# Designing an antibody Fv against a PucR family regulator

The starting design is an antibody Fv that sits against helices and loops of its target, a PucR family transcriptional regulator from Antrihabitans stalactiti. All structures and binding effects described here are computed, not measured.

Target, possibly a single domain: MASADDEGMRALVARELAGIDGLDANSQRLRETLHAYIRNLNSPDAAARSLGVHKNTVRYRIQRIEELLGHDIASRRVQLEVALECVAVYGPAVL

Starting design: VH: EVKLEESGGGLVQPGGSMKLSCAASGFTDSIPIANWVRQSPEKGLEWVAEIDVLKKNYAIYYAESVKERFTILRDDSKSSVYLQMNSLRAEDTGIYYCSRDVIIPTPDSDTHKIVWGAGTTVTVSS VL: DIQMTQSPTSLSASVGETVTITCRTSENVNDDLTWYQQKQGKSPQVLVYNAKNLEDGVPSRFSGSGSGTQYSLKINSLQPEDFGTYYCQHDSDDSKTFGGGTKLEIK

Modelled complex:
Amino acid sequence: MASADDEGMRALVARELAGIDGLDANSQRLRETLHAYIRNLNSPDAAARSLGVHKNTVRYRIQRIEELLGHDIASRRVQLEVALECVAVYGPAVL
Amino acid sequence: EVKLEESGGGLVQPGGSMKLSCAASGFTDSIPIANWVRQSPEKGLEWVAEIDVLKKNYAIYYAESVKERFTILRDDSKSSVYLQMNSLRAEDTGIYYCSRDVIIPTPDSDTHKIVWGAGTTVTVSS
Amino acid sequence: DIQMTQSPTSLSASVGETVTITCRTSENVNDDLTWYQQKQGKSPQVLVYNAKNLEDGVPSRFSGSGSGTQYSLKINSLQPEDFGTYYCQHDSDDSKTFGGGTKLEIK
């Protein structure tokens, strides 16, 4: 059910995830990788173990994410984390 | 499929110089990391050098045994990596392998693989 | 540089046996450890990465275990194609050192 908070949440998600907010499998994979990366204190090694992939796959995806976002992850880590949590809680419909 | 082919090995005198090449063919769009690894009967596999372009300003690393004598170089226009070896010593003798991290995008997932060449032999002897 | 000690240096075993190769490190490598197989006259191939993750296409009779400074590669039910030399390598700092290798020979 939509509410006034729903519009604010969608605006946050749209702002922070612009560039990686597609519904295709690749965009979902990038968001999942970014979420694991942030949850693991920006450690590619720890994120890779969590995701079951090689650490250099994570490093490659993070480079792609920064290119698509247009900024370093570290400069907006809190805002990105909140946006990614919104997607995790409410599903891809919030995108 | 990515394939790696090393070349440039041979016989060289101590104190001499040699340049090895590692050419990649097949899918080469995402091969961000290259390593040189050598092998001798006495030491087995020994890591020599790495160039890593997943760092902002490229990261280049060398084993202590070759530092200041060897230089790793990357030329993306030729899909190639090189190892310039100067002031060669008998202990540098071995088979030199090139290995590369390859990340192949697919519609459903990225595939990571470490690909190795067949090696090129360097013999440092008077 | 992180010291890598493999044991045993060589091992003789028969087809169908189970063997374990160990790798001890002088410092914690945080599971950033790769197992390679090298057959006679060929280049190395990855078997296990991140200490425990099986590389695609590698038979499930191979498994990696361990953490911190102690790691193992286990090969269940040896096959003729499994004979060769095995190496561990860390990638937890800038040195990327290999272990000394374990030669697995047919008994």
């Amino acid at each position: 059910m939509a509410s006034a908070d729903d519009e604010g949440m969608r605006a946050l998600v749209a702002r922070e995830l612009a560039g990686i907010d597609g519904l295709d499998a690749n965009s979902q994979r990038l968001r999942e990788t970014l979420h694991a990366y942030i949850r693991n204190l920006n450690s590619p090694d720890a994120a890779a173990r969590s995701l079951g992939v090689h650490k250099n796959t994570v490093r490659y995806r993070i480079q792609r994410i920064e290119e698509l976002l247009g900024h370093d992850i570290a400069s907006r880590r809190v805002q990105l984390e909140v946006a990614l949590e919104c997607v995790a809680v409410y599903g891809p419909a919030v995108l | 499929e990515v394939k790696l082919e090393e070349s440039g090995g041979g016989l060289v005198q101590p104190g001499g110089s040699m340049k090895l090449s590692c050419a990649a063919s097949g899918f080469t769009d995402s091969i961000p990391i290259a390593n040189w690894v050598r092998q001798s009967p006495e030491k087995g596999l020994e890591w020599v050098a790495e160039i890593d372009v997943l760092k902002k300003n490229y990261a280049i690393y060398y084993a202590e045994s070759v530092k200041e004598r060897f230089t790793i170089l990357r030329d993306d226009s030729k899909s190639s990596v090189y190892l310039q070896m100067n002031s060669l010593r008998a202990e540098d003798t071995g088979i030199y392998y090139c290995s590369r991290d390859v990340i192949i995008p697919t519609p459903d997932s990225d595939t990571h693989k470490i690909v190795w060449g067949a090696g090129t032999t360097v013999t440092v002897s008077s | 540089d992180i010291q890598m000690t493999q044991s045993p240096t060589s091992l003789s075993a028969s087809v169908g046996e189970t063997v374990t190769i160990t790798c001890r490190t002088s410092e914690n490598v945080n599971d950033d450890l790769t197992w390679y197989q090298q057959k006679q006259g060929k280049s190395p191939q990855v078997l296990v990465y991140n200490a425990k993750n099986l590389e695609d296409g590698v038979p499930s009779r191979f498994s990696g275990s361990g953490s911190g400074t102690q790691y193992s590669l286990k090969i269940n039910s040896l096959q003729p194609e499994d004979f060769g030399t095995y190496y561990c390598q860390h990638d937890s700092d800038d040195s990327k050192t290999f272990g000394g290798g374990t030669k697995l020979e047919i008994k």

Numbering is sequential along each chain rather than by an antibody scheme. Binder residues are marked VH or VL, and all others belong to the target.

The Fv meets a largely basic surface with aspartates. VH Asp52 forms a salt bridge with Arg59, VH Asp110 with Arg29 and Arg61, and VL Asp32 and VL Asp91 with Lys55. VH Leu54 and VH Ile103 rest against Tyr60 on a target helix, while VH His112 and VL Tyr49 meet His54 in the preceding loop.

Step 1. With leucine in place of VH Asp110, glutamine in place of VL Asp31 and glutamate in place of VL Asp32, the Fv is predicted to engage the target less strongly than the starting design. Leucine reaches Tyr60 but cannot pair with Arg29 and Arg61, the likeliest cost. The glutamate keeps the Lys55 bridge.

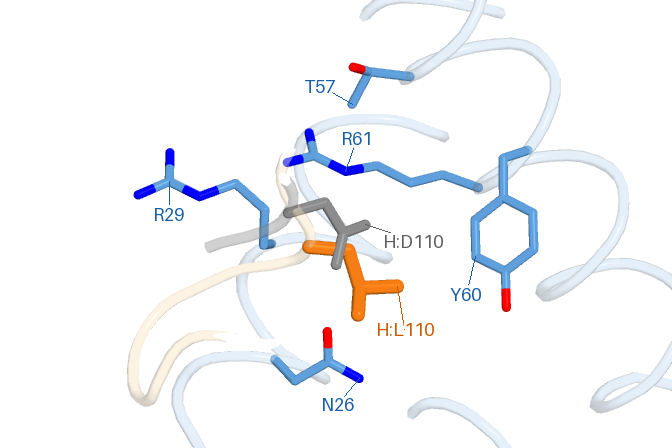
Leucine (new, orange) in place of VH Asp110 (old, gray), with target Arg29, Tyr60 and Arg61 in blue. Only one of the repeated predictions is pictured each time, with dashes for its possible hydrogen bonds; the description keeps to bonds found in a majority of the models.

Step 2. Asparagine in place of VH Ile33, methionine in place of VH Val53 and proline in place of VH Lys56 leave modelled binding about the same. The bridge to Asp72 disappears and asparagine only grazes Asn56, but VH Pro32 and VH Asp101 close in on Asn56, perhaps compensating. The starting design is retained.

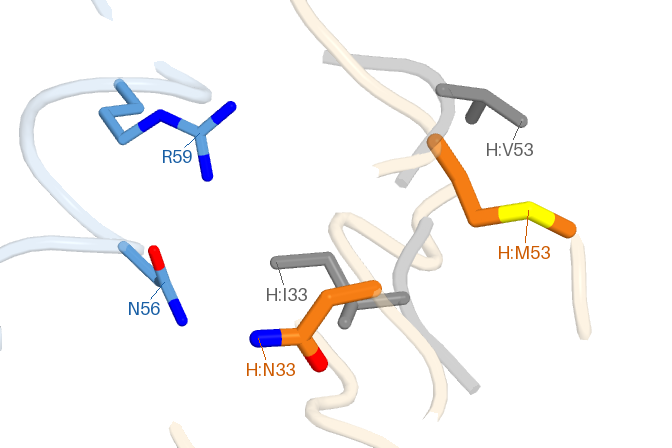
Asparagine and methionine in place of VH Ile33 and VH Val53, with target Asn56 and Arg59.

Step 3. With glycine in place of VH Asp52, leucine in place of VH Ile103 and asparagine in place of VH Ile114, predicted affinity decreases. Glycine gives up the Arg59 bridge, and VH Leu54 slips off Arg59 and Tyr60. VH Glu50 now pairs with Arg59 and the new leucine adds contact with Thr57, apparently without repaying the loss.

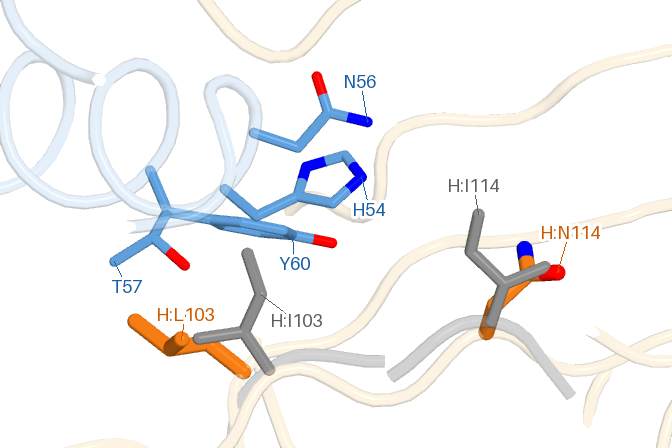
Leucine and asparagine in place of VH Ile103 and VH Ile114, with target Thr57 and Tyr60.

Step 4. Histidine in place of VH Leu54, glutamate in place of VH Asp108 and arginine in place of VL Tyr49 make for a worse predicted binder. Histidine loses the leucine's fit against Arg59, Tyr60 and Gln63, and arginine scarcely reaches His54. The glutamate preserves a backbone hydrogen bond to Arg29, so lost packing is the likelier cause.

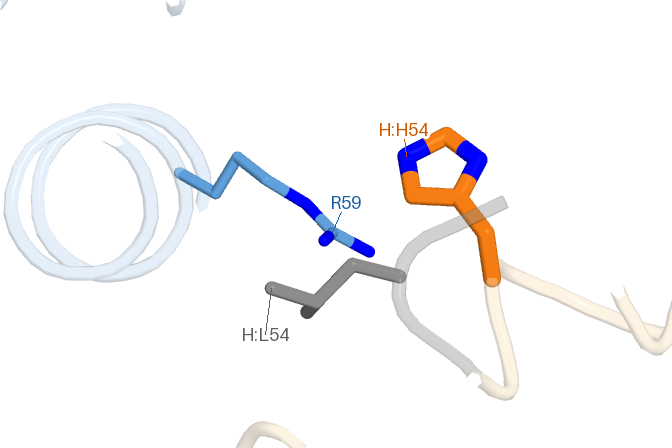
Histidine in place of VH Leu54 beside target Arg59, with the old binder overlaid on the new pose.

Step 5. The variant with histidine in place of VH Asp101, leucine in place of VH Pro105 and isoleucine in place of VL Val29 is predicted to engage the target more strongly. In CDR-H3, histidine keeps the hydrogen bond to Asn56, and leucine lies against Tyr60 where proline made no lasting contact. Covering that aromatic ring plausibly helps, though no substitution is tested alone. All three are carried forward.

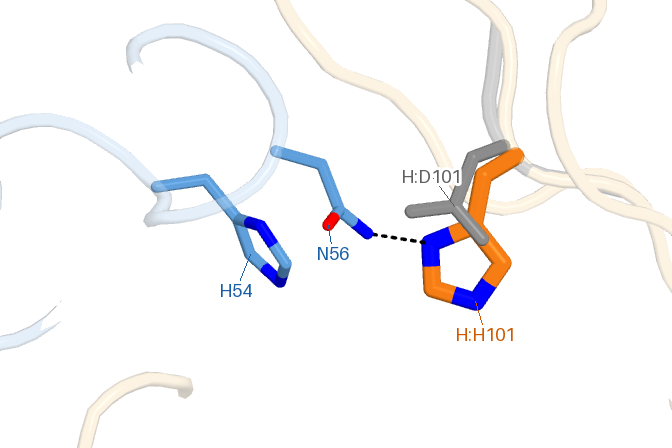
Histidine in place of VH Asp101, with target His54 and Asn56.

Step 6. Serine in place of VH Asp108, tryptophan in place of VH Asp110 and threonine in place of VL Asp32 diminish modelled binding relative to the best design so far. Tryptophan spreads over Leu30, Tyr60, Arg61 and Arg64, but the bridges to Arg29 and Arg61 go, and threonine loses the one to Lys55. Broad packing seems a poor exchange for paired charges.

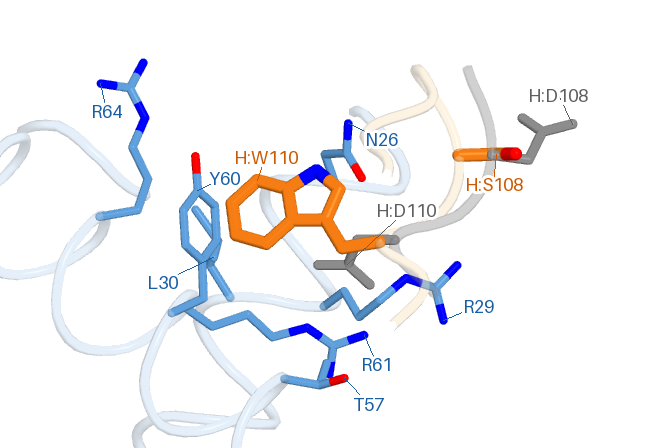
Tryptophan and serine in place of VH Asp110 and VH Asp108, with target Arg29, Leu30, Tyr60 and Arg61.

Step 7. With leucine in place of VH Pro32, valine in place of VH Ile114 and aspartate in place of VL Lys52, predicted affinity increases. Unlike proline, the CDR-H1 leucine settles on Tyr60, while VH Ser30 leaves it. Valine makes no steady contact and aspartate only brushes Arg49, so better nonpolar cover of Tyr60 is a plausible explanation. This becomes the best design so far.

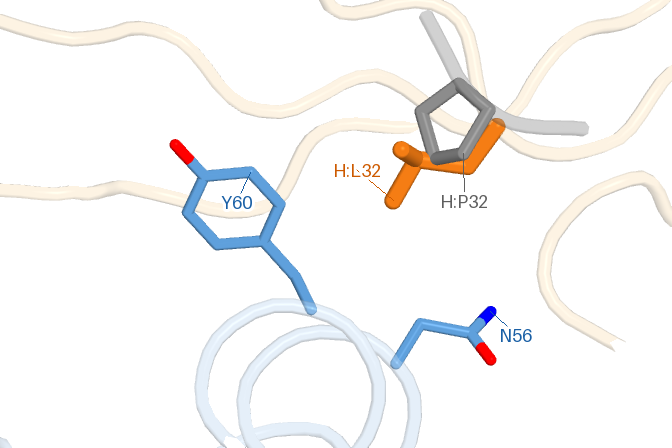
Leucine in place of VH Pro32, with target Asn56 and Tyr60.

Step 8. Aspartate in place of VH His101, proline in place of VH Leu105, valine in place of VL Ile29 and threonine in place of VL Ser95 make for a poorer predicted binder. The first three undo step 5. The Asn56 hydrogen bond survives, but proline leaves Tyr60 and VH Asp110 loses its Arg29 bridge. Both losses may matter.

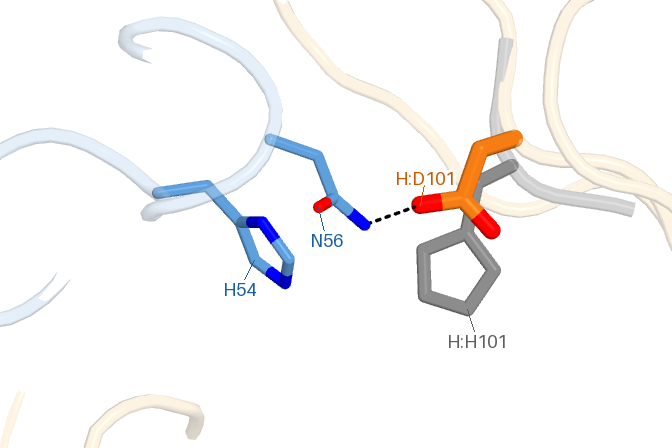
Aspartate in place of VH His101, with target His54 and Asn56.

Step 9. With serine in place of VH Asp108, arginine in place of VL Tyr49 and proline in place of VL Asp52, the Fv is expected to engage the target less strongly. The backbone bond to Arg29 and the packing against His54 persist, and only a faint touch on Arg49 goes. The contacts do not explain this result.

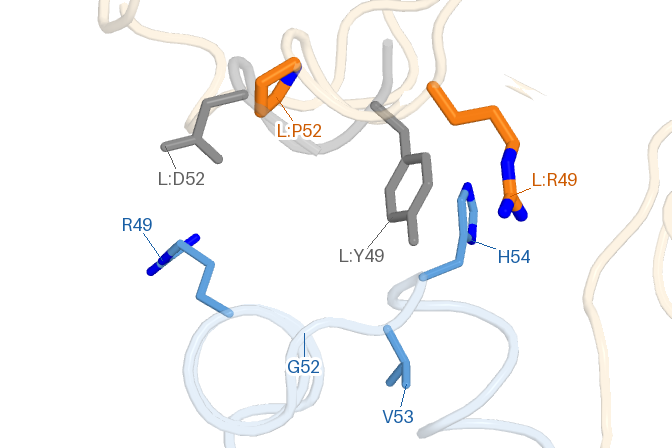
Arginine and proline in place of VL Tyr49 and VL Asp52, with target Arg49 and His54.

Step 10. Serines in place of VH Asp52 and VH Asp110, with glutamate in place of VL Asp31, greatly diminish computed binding. The bridges to Arg59, Arg29 and Arg61 give way to a hydrogen bond with Arg61. VL Asp31 pairs with Arg49 in the best design so far, and glutamate does not. Losing these charge pairs together probably explains the large drop.

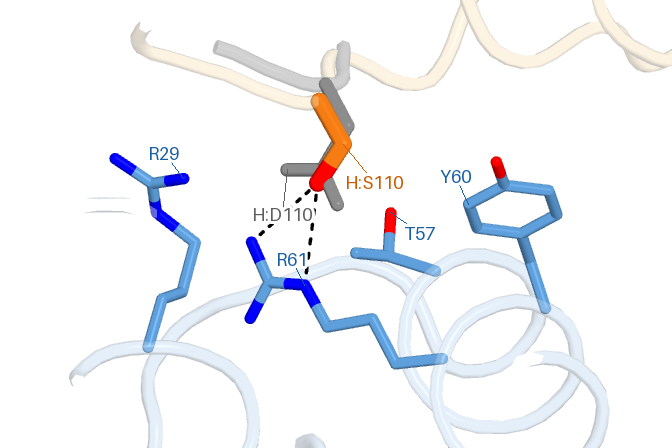
Serine in place of VH Asp110, with target Arg29 and Arg61.

Step 11. With leucine in place of VH Lys55 and tyrosines in place of VH Asp110 and VL Asp32, predicted affinity falls steeply. The VH tyrosine lies against Asn26, Tyr60 and Arg61, and the VL tyrosine hydrogen-bonds to the backbone of Asp45. These neutral rings appear unable to replace the aspartates' bridges to Arg29, Arg61 and Lys55.

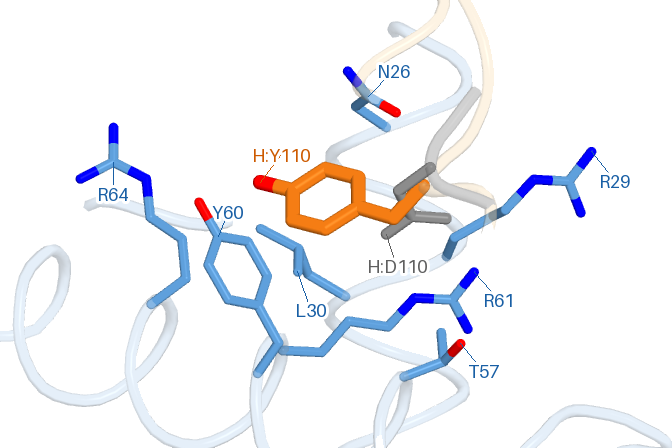
Tyrosine in place of VH Asp110, with target Asn26, Arg29, Tyr60 and Arg61.

Step 12. Lysine in place of VH Ser109, glutamate in place of VL Asp31 and alanine in place of VL Asp91 make for a weaker predicted binder. Alanine keeps the backbone hydrogen bond to Lys55 but not the salt bridge, and glutamate again fails to pair with Arg49. The lysine also brings positive charge near Arg29, which may add to the cost.

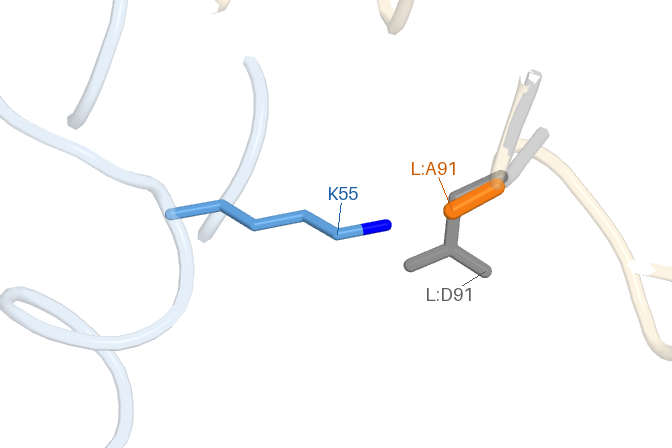
Alanine in place of VL Asp91, with target Lys55.

Step 13. The variant with tyrosine in place of VH Asp52, tryptophan in place of VL Asp32 and serine in place of VL Asn53 is predicted to engage the target far less strongly. Tyrosine loses Arg59, while tryptophan lies against Asp45 and Lys55 without a salt bridge. Removing the like charge near Asp45 seems not to offset the lost pairings.

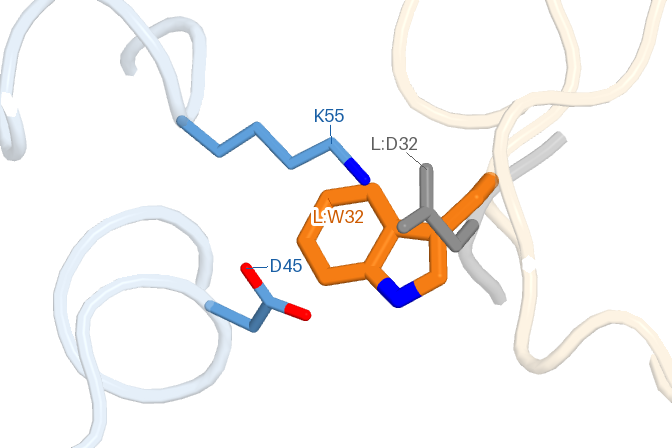
Tryptophan in place of VL Asp32, with target Asp45 and Lys55.

Step 14. Threonine in place of VH Ala34, methionine in place of VH Ile103, glycine in place of VL Asp31 and serine in place of VL Asp93 boost modelled binding. Flexible methionine keeps Tyr60 and adds Thr57, while glycine surrenders the Arg49 bridge. The added packing may help, but leucine reaches the same residues in step 3, so credit remains uncertain. All four are carried forward.

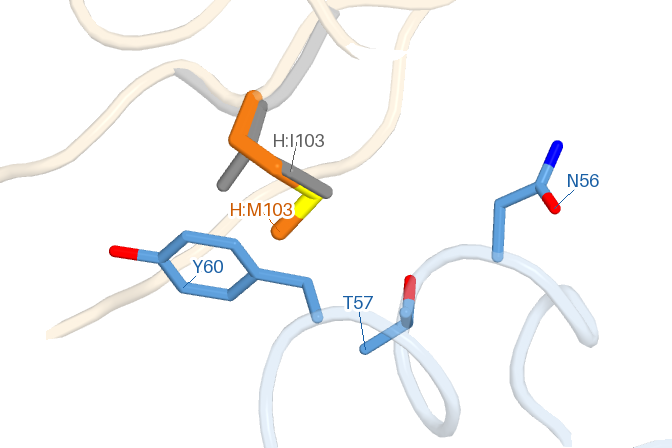
Methionine in place of VH Ile103, with target Thr57 and Tyr60.

Step 15. With valine in place of VH Leu32, proline in place of VH Asp108 and glutamate in place of VL Asp91, predicted affinity decreases from the best design so far. Backbone bonds to Arg29 and Lys55 hold. However, the shorter valine hardly reaches Tyr60 and VH Asp110 loses its Arg29 bridge, either of which could be responsible.

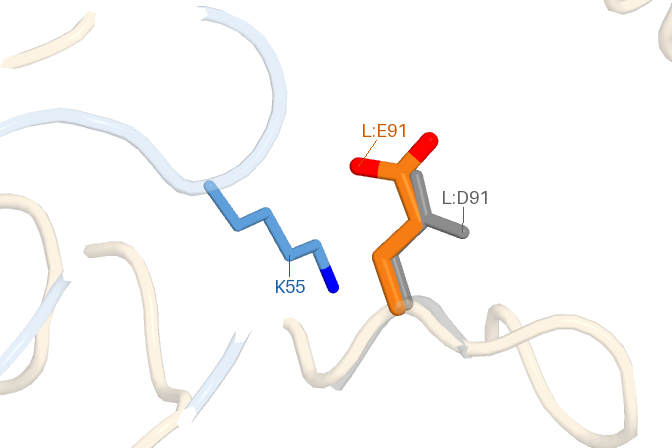
Glutamate in place of VL Asp91, with target Lys55.

Step 16. Glutamate in place of VH Asp110 and leucines in place of VL Asn30 and VL Asn50 make for a far worse predicted binder. The longer acid pairs with Arg61 but not Arg29, and VL Leu50 trades a hydrogen bond to the Val53 backbone for contact with Ala48. Precise polar geometry may matter as well as charge.

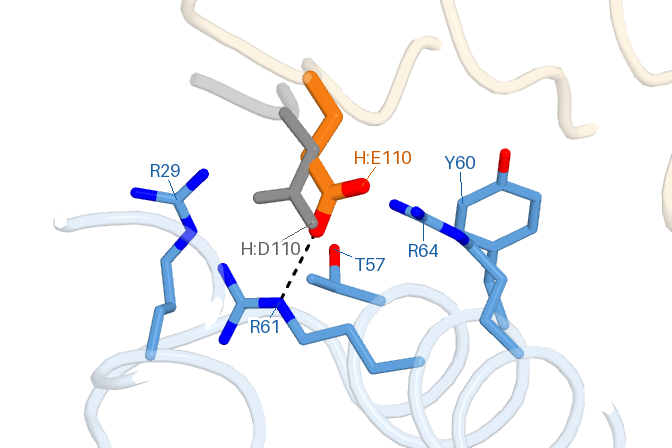
Glutamate in place of VH Asp110, with target Arg29, Tyr60 and Arg61.

The best design overall is that of step 14, which also carries the substitutions from steps 5 and 7. It is predicted to bind far better than the starting design, and its interface is modelled with confidence.

Final design: VH: EVKLEESGGGLVQPGGSMKLSCAASGFTDSILITNWVRQSPEKGLEWVAEIDVLKKNYAIYYAESVKERFTILRDDSKSSVYLQMNSLRAEDTGIYYCSRHVMILTPDSDTHKVVWGAGTTVTVSS VL: DIQMTQSPTSLSASVGETVTITCRTSENINGDLTWYQQKQGKSPQVLVYNADNLEDGVPSRFSGSGSGTQYSLKINSLQPEDFGTYYCQHDSSDSKTFGGGTKLEIK

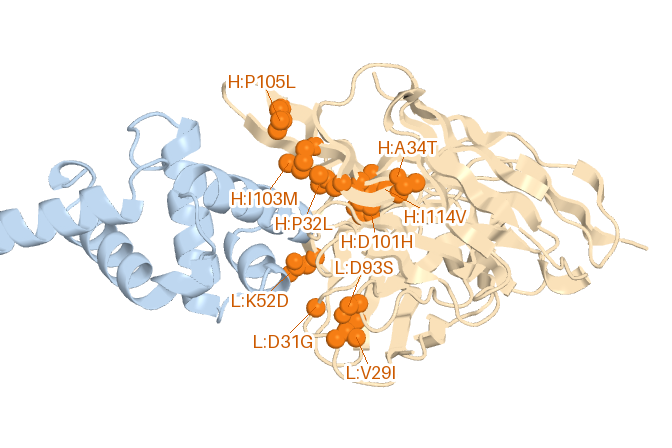
The final complex, with the target pale blue, the binder pale orange and side chains that differ from the start as orange spheres.

The predictions favor nonpolar side chains around Tyr60, supplied by VH Leu32, VH Met103 and VH Leu105, with VH Leu54 against neighboring Arg59. They also favor short acids facing basic residues: VH Asp52 at Arg59, VH Asp110 at Arg29 and Arg61, and VL Asp32 at Lys55. VL Asp91 holds Lys55 too, in the final design through a backbone hydrogen bond alone. VH His101 and VL Asn50 hydrogen-bond to Asn56 and the Val53 backbone, while the rings of VH His112 and VL Tyr49 cover His54.

Because the substitutions come in groups, each position's role is an inference. The bridges to Asp72 and Arg49 appear dispensable. Otherwise, the predictions favor designs that avoid trading the interface aspartates for neutral or bulky residues, lengthening VH Asp110, or shortening the side chains that reach Tyr60.